# Side-chain edits in a minibinder against ribosomal protein uL13

The target was the large ribosomal subunit protein uL13 from Candidatus Woesearchaeota archaeon.

Target sequence: MVTIDATGLIAGRLASYAAKQALLGKTVMIINAEKAVISGDVRRTINEAKYKKFVRGVPRKGPYYSKMPDRYLRRIIRGMLPKTVRGRTAFGRIKCFIGTPAEIGGEAITLPEANASKLPNLQRITIGKLCTELGGKHYG

Starting binder sequence: MSEEEREAYVAKIREEFEKLYDPERGTYEEFEEVIKKLMRKALEDGKSASEAIDLLDEALSETAEKLWGMSDDQFWDFLMQKMDELEEELQ

A model of the two together, with the target as the first chain:
Amino acid sequence: MVTIDATGLIAGRLASYAAKQALLGKTVMIINAEKAVISGDVRRTINEAKYKKFVRGVPRKGPYYSKMPDRYLRRIIRGMLPKTVRGRTAFGRIKCFIGTPAEIGGEAITLPEANASKLPNLQRITIGKLCTELGGKHYG
Amino acid sequence: MSEEEREAYVAKIREEFEKLYDPERGTYEEFEEVIKKLMRKALEDGKSASEAIDLLDEALSETAEKLWGMSDDQFWDFLMQKMDELEEELQ
């Protein structure tokens, strides 16, 4: 089992690491999901996340983005896994949390290579703020 | 949850779906309502929202493909959307 503190981590890099650990058979717990960072143009990121339309019969729209930061992050992780039985099994090993649940007993690790300080510019938004823009609660 | 418990719950979801939904006559709107009902039952049974989504995905992904042409990603996204809607309704 590995517990990762998402604070300040680039969501895509965090997600790639979590997917790899789950494919190796480890249970992956990710805390402070709302504090993970999405890099890139903030307006575009918000607009893509707000893209949500149900179409009767066969969906033709892009991915649904939850206003709950833990589900938002878990959706990103799902995209990093192979679309096979092995990938679906690995996905079930990954759990994301808003804040730090009391039942997490082990020490959380961080991923220095995923830290947002590695970004070439200041264009970024936390998942928590993005989810607030989607109509979710204020997560800090 | 053990693999045996997971398989039993998945089978329970499929069985309940068949009782509640007629694949030859049911509408898409009725499908949505049945999915939300099954989600509510999973929450009442103590499953987290993420567990419920994953269990329903395993139980009904083939059904959603056959009925509505949903890909794996489309159905999972549909389940996440329906869970968000259900939780808003319960508040």

Every structure and binding effect described here was predicted by computation, not measured.

## 1. E32Q/A49L/Q81R

The first design took the starting binder as its template, in which Q81 on helix 4 lay against target Y64, A49 grazed target R71, and E32 had no lasting partner. The binder with E32Q/A49L/Q81R was predicted to bind less avidly than the template. It could not be placed reliably on the target, so no edit could be singled out, and none was kept.

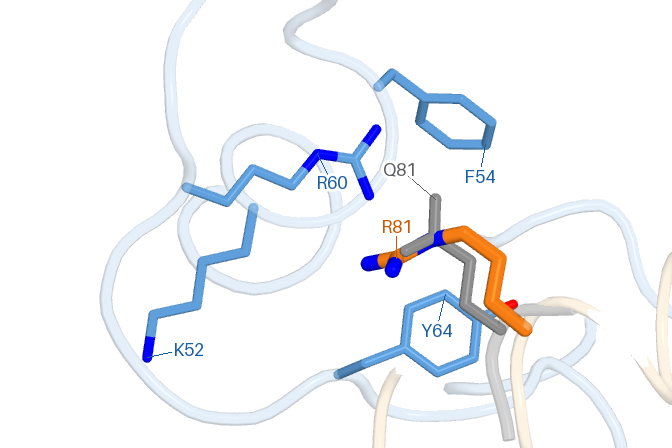
Binder edit Q81R, with the old side chain in gray, the new one in orange, and target K52, F54, R60 and Y64 in blue. In every panel, a dashed line is a polar contact in that particular model; only those that persist from model to model count as bonds in the text.

## 2. M80L/Q81M/K82M

On binder helix 4, M80 rested against target Y64, S66, R71 and R75, Q81 met target Y64, and K82 made no regular contact. With M80L/Q81M/K82M, predicted binding improved greatly, and this design became the template. L80 and M81 kept their predecessors' partners, M82 found none, and binder D72 lost a backbone hydrogen bond to target R78. A less polar surface may have suited the ring of Y64, but the contacts did not explain so large a gain.

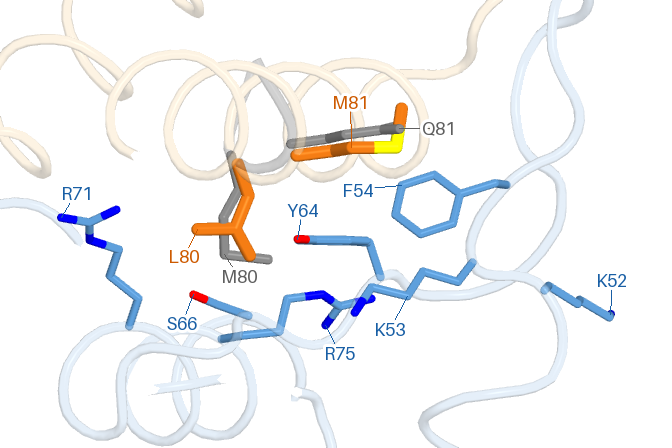
Binder edits M80L/Q81M with target residues including Y64, S66, R71 and R75.

## 3. E29V/D54G/L80K

Binder E29 brushed target R56 and G57, D54 formed a salt bridge with target R74, and L80 sat among target Y64, S66, R71 and R75. Variant E29V/D54G/L80K was modelled as a severely compromised binder and was dropped. No dependable complex emerged. Removing two acids and adding a lysine probably worked against an arginine-rich surface.

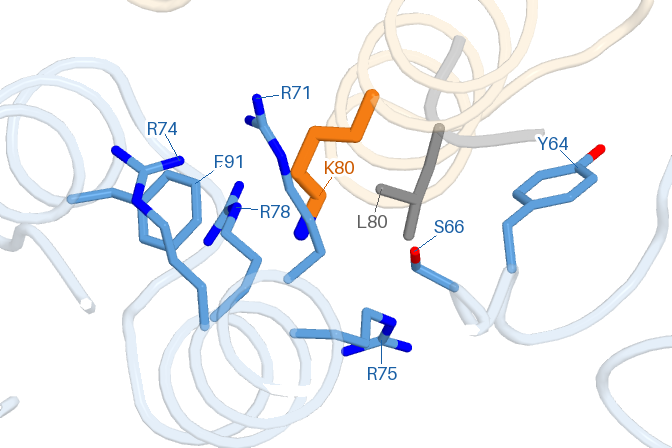
Binder edit L80K with target residues including Y64, S66, R71 and R75.

## 4. L56G/D73Y

Binder D73, early in helix 4, formed salt bridges with target R78 and K83, while L56 in helix 3 had no stable partner. The binder with L56G/D73Y was expected to bind more avidly than the template, and both edits were carried forward. Y73 lay against target K83. An aromatic ring along the hydrocarbon part of a lysine may have made up for the lost charge pairs, although its effect could not be separated from that of L56G.

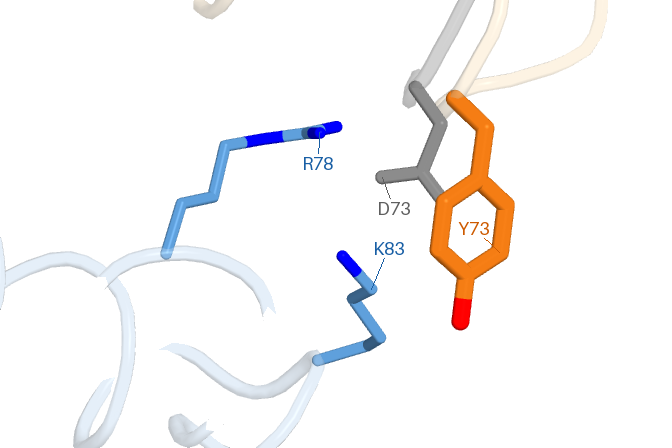
Binder edit D73Y beside target R78 and K83.

## 5. W76Q/D84M

On binder helix 4, W76 nestled against target R75, R78 and F91, while D84 hydrogen-bonded to target Y64 and S66 and paired with R71. With W76Q/D84M, computed binding weakened sharply, and the template stood. The variant had no trustworthy position on the target. Glutamine lacks the broad face of tryptophan, and methionine cannot replace the polar bonds of a carboxylate, so either edit could have been responsible.

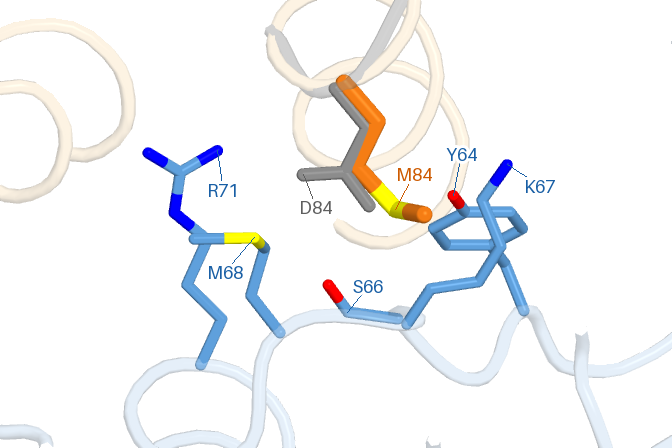
Binder edit D84M, overlaid on the template's pose, with target Y64, S66, K67, M68 and R71.

## 6. A49L

This design isolated an edit from design 1, at the binder's helix 3 alanine that only grazed target R71. Variant A49L behaved in the prediction as a much poorer binder and was not retained. L49 made fuller contact with R71, but binder E29 lost its hydrogen bond to the backbone of target G57. The added bulk may have shifted the binder, trading contact elsewhere for local packing.

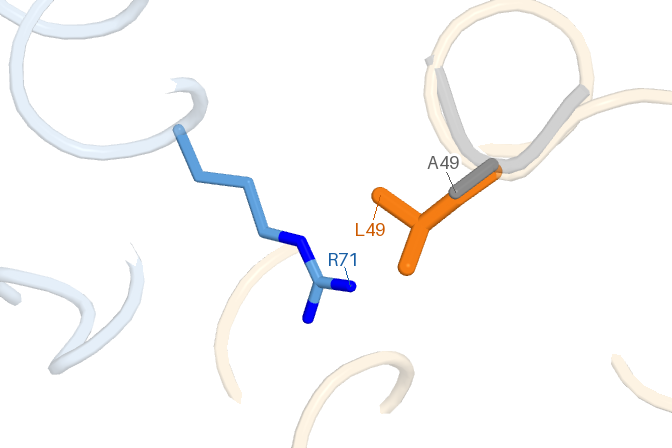
Binder edit A49L next to target R71.

## 7. Y28W/Y73L/D77E

Binder Y28, on helix 2, lay along the target loop at G57, V58 and P59, and Y73 leaned on target K83. Binder D77 paired with target R75 and hydrogen-bonded to the backbone of Y64. The binder with Y28W/Y73L/D77E was predicted to bind far less avidly than the template and was set aside.

W28 kept the loop contacts and added a hydrogen bond to the backbone of target V58, whereas L73 only skimmed target R75 and R78. E77 still paired with R75 but exchanged target Y64 for P63. Binder D57 and D72 gained salt bridges to target R88 and R78, respectively. The losses at K83 and Y64 may have outweighed these additions.

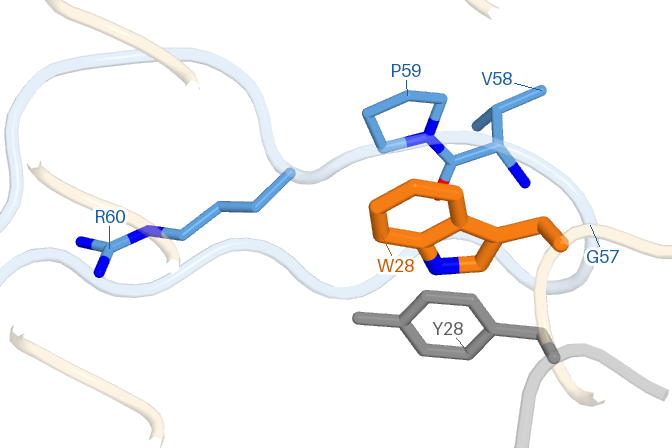
Binder edit Y28W along target G57, V58, P59 and R60.

## 8. D54Y

Binder D54, on helix 3, paired with target R74 and rested against F91. With D54Y, predicted binding weakened greatly, so the aspartate stayed. The binding mode was left uncertain. Tyrosine removed the charge that complemented R74 and may also have been too large for the space beside F91.

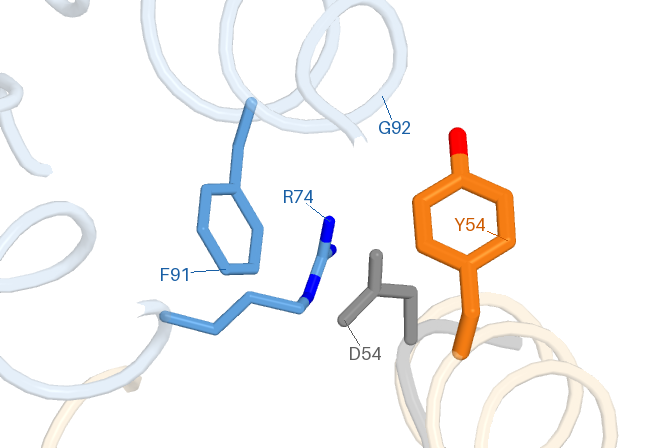
Binder edit D54Y near target R74, F91 and G92.

## 9. Y28W/S50K/M70L

Binder Y28 covered target G57 to P59, S50 touched target R74, and M70, in the loop before helix 4, met target P59. Variant Y28W/S50K/M70L was computed to be a much weaker binder and was discarded. It adopted no reliable orientation. A lysine beside R74 could have been repelled, but Y28W, shared with design 7, and M70L remained possible causes.

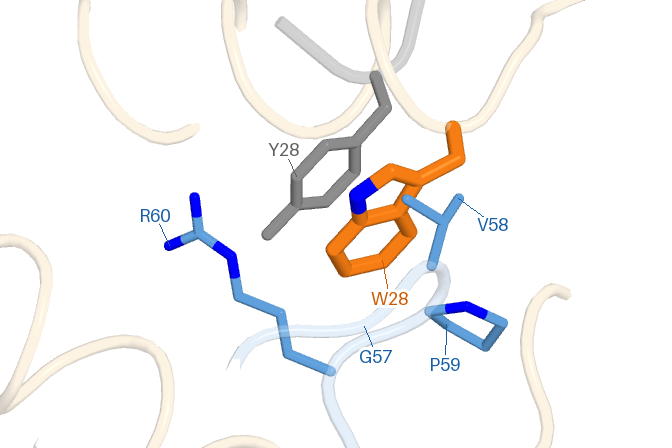
Binder edit Y28W with target G57, V58, P59 and R60.

## 10. S61K

Binder S61, in helix 3, had no persistent contact with the target. The binder with S61K was predicted to bind more avidly than the template and replaced it. K61 of the binder likewise found no partner, yet contacts with the target loop changed. Binder Y28 left target G57 and hydrogen-bonded to the backbone of R60, binder W68 gained a backbone hydrogen bond to the target's own K61, and binder M70 moved from target P59 to that same lysine. The benefit was presumably indirect, by a route the contacts did not reveal.

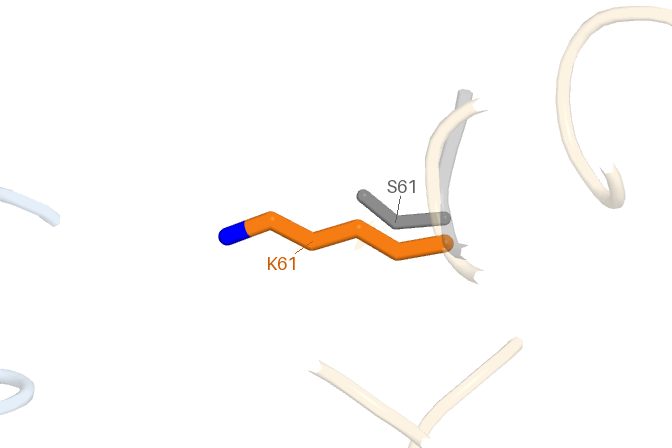
Binder edit S61K, with no target residue near enough to be drawn.

## 11. D54E/E87R

Binder D54 and E87 formed salt bridges with target R74 and R71, respectively, and D54 also touched target F91. With D54E/E87R, modelled binding fell steeply, and neither edit was kept. No convincing arrangement of the complex was found. Reversing the charge opposite R71 was a plausible cause, but the longer acid at position 54 could also have contributed.

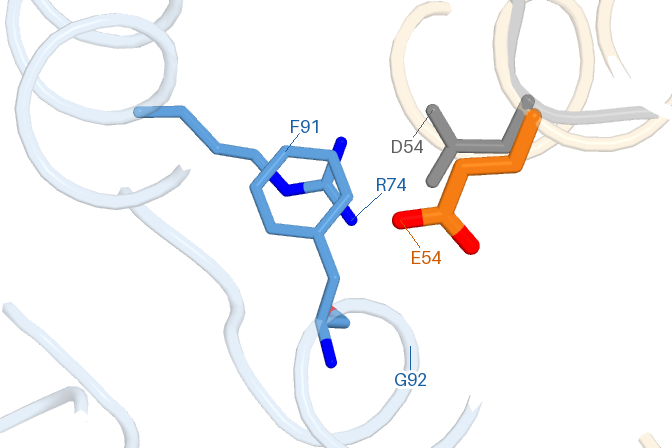
Binder edit D54E, overlaid on the template's pose, with target R74, F91 and G92.

## 12. M83Q/E85I

On binder helix 4, M83 made glancing contact with target R71, and E85 paired with target R60. Variant M83Q/E85I was predicted to be a heavily impaired binder, leaving the template unchanged. Its placement was too uncertain to assign contacts. Isoleucine could not sustain the salt bridge, and glutamine might have disturbed the binder's own packing, but the two effects were not separated.

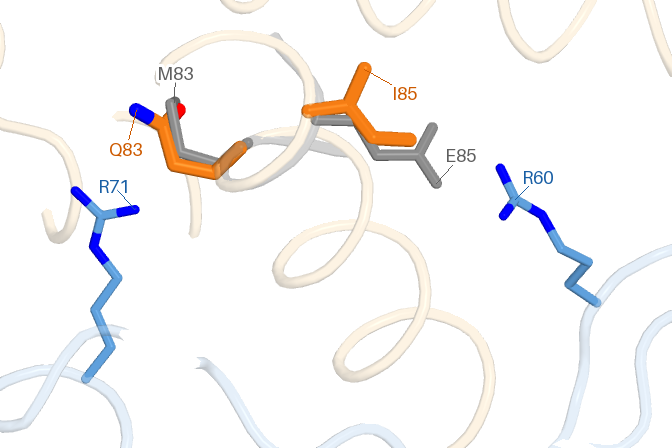
Binder edits M83Q/E85I, overlaid on the template's pose, with target R60 and R71.

## 13. Y28L/A49E/Y73W

Binder Y28 engaged target V58, P59 and the backbone of R60, A49 just reached target R71, and Y73 lay against target R78 and K83. The binder with Y28L/A49E/Y73W was expected to bind far less avidly than the template and was not adopted.

E49 formed salt bridges with target R71 and R74, and W73 met target K83 and R88, but L28 retained only target V58. Binder E29, W68 and Q74 also lost contacts with target G57, P59 and K61, respectively. The new charge pairs apparently could not offset a broad retreat from the target loop.

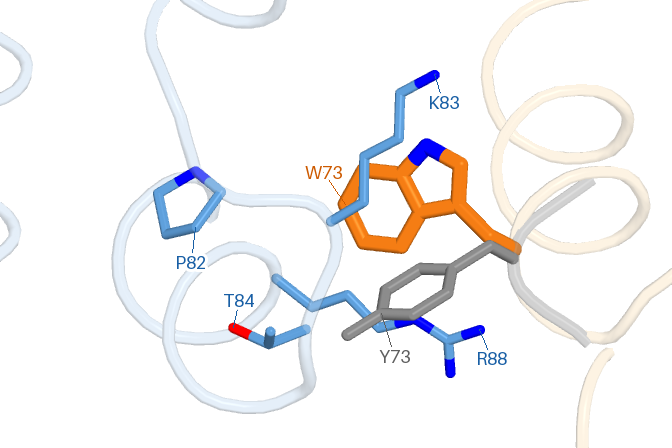
Binder edit Y73W, with the template overlaid on the new pose, near target P82, K83, T84 and R88.

## 14. M82K

This design restored the starting lysine at binder position 82, where methionine lightly touched target R60. With M82K, predicted binding weakened markedly, so methionine was retained. K82 had no regular partner. Binder Y28 slid from target V58 and P59 to R60, and binder E29 lost its hydrogen bond to target G57. A positive charge near R60 may have unsettled the fit of the loop, which suggested that K82M had contributed to the gain in design 2.

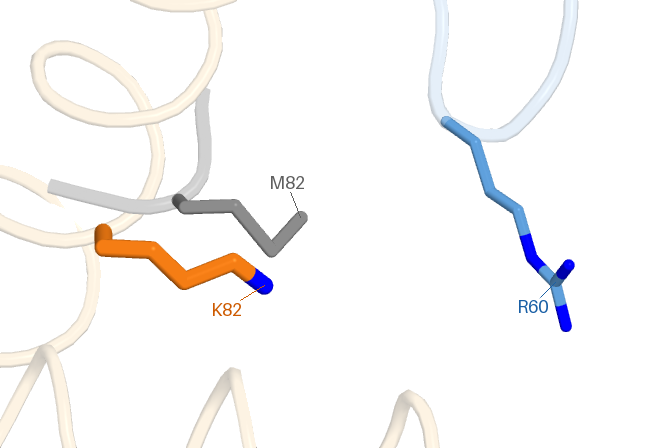
Binder edit M82K beside target R60.

## 15. D54E

Binder D54, which adjoined target R74 and F91, was lengthened by one methylene group, this time without E87R. Variant D54E was modelled as a far weaker binder and was rejected. It could not be positioned with any certainty. Because the charge was unchanged, the site appeared to depend on the short reach of aspartate, and this edit alone could have accounted for the outcome of design 11.

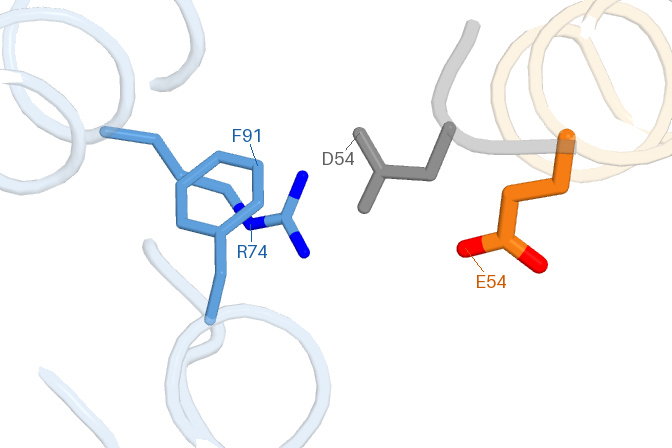
Binder edit D54E beside target R74 and F91.

## 16. D54I/D72Y/W76M

Binder D54 and W76 both touched target F91, the former also pairing with target R74 and the latter lying against R75 and R78. Binder D72 only brushed R78. The binder with D54I/D72Y/W76M was predicted to bind much less avidly than the template, which was kept. No well-defined complex resulted. Losing D54 may have sufficed, as in designs 8 and 15, so the cost of the other edits remained unknown.

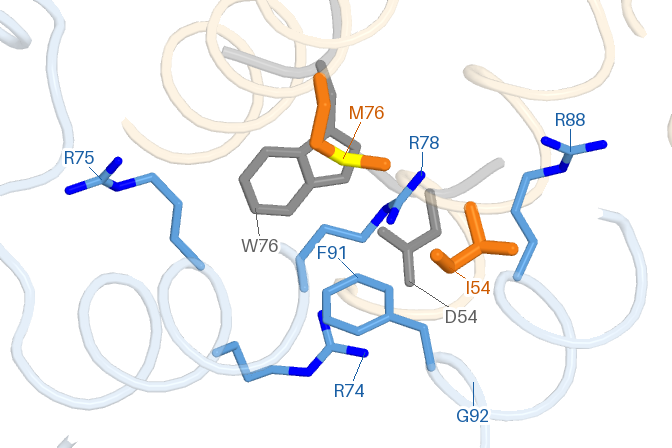
Binder edits D54I/W76M with target R74, R75, R78, R88, F91 and G92.

## 17. G69Q/M70K/D72W

In the binder's loop, G69 grazed target K61 and M70 rested on it, while nearby D72 skimmed target R78. With G69Q/M70K/D72W, computed binding weakened greatly, and the edits were dropped. Q69 had no lasting contact, K70 scarcely reached target R60, and W72 settled against target V85 and R88. Binder Y28 lost target V58 and P59, and E29 lost its bond to target G57. Repulsion of the lysine by the basic loop, or a shift toward the tryptophan's new partners, could have displaced the binder.

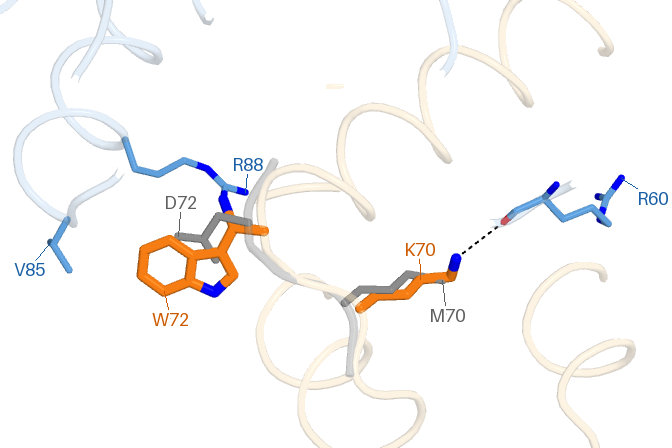
Binder edits M70K/D72W, with the template overlaid on the new pose, near target R60, V85 and R88.

## The resulting binder and the target's preferences

Design 10 was the best overall. It carried L56G/S61K/D73Y/M80L/Q81M/K82M and was predicted to bind far better than the starting binder, with a confidently modelled interface.

Final binder sequence: MSEEEREAYVAKIREEFEKLYDPERGTYEEFEEVIKKLMRKALEDGKSASEAIDLGDEALKETAEKLWGMSDYQFWDFLLMMMDELEEELQ

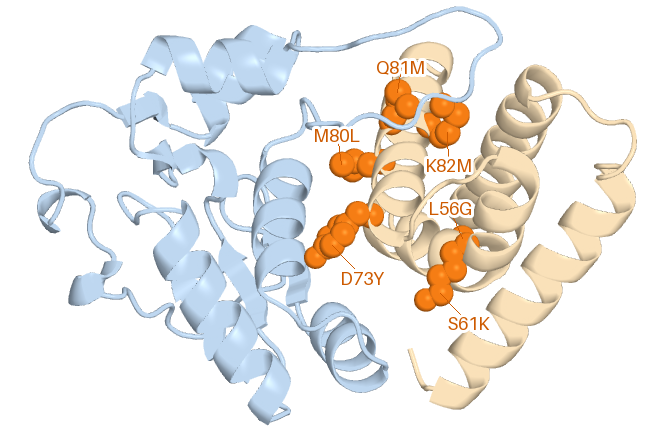
The whole final complex, with the target in pale blue, the binder in pale orange, and side chains that differ from the start as orange spheres.

The predictions favored a binder that met this basic surface with well-placed acids around a nonpolar center. Helix 4 carried most of the interface. Its aromatic Y73 and W76 together covered target R75, R78, K83 and F91, and its aliphatic L80 and M81 lay against target Y64. Around them, binder D77 paired with target R75 and R78, D84 and E87 with R71, E85 with R60, and E88 with K67. None of these binder positions was edited alone, so their individual importance remained an inference.

Single edits gave firmer evidence, favoring aspartate at binder position 54 opposite target R74, small alanine over leucine at 49, methionine over lysine at 82, and lysine over serine at 61. The predictions also favored keeping binder Y28, E29, W68, M70 and Q74 against the target loop from G57 to K61, since several large predicted losses coincided with lost contacts there. They argued against replacing D54, even with glutamate, against added bulk at position 49, and against positive charges close to the target's arginines. New salt bridges or packing brought no predicted benefit in designs that loosened the hold on that loop.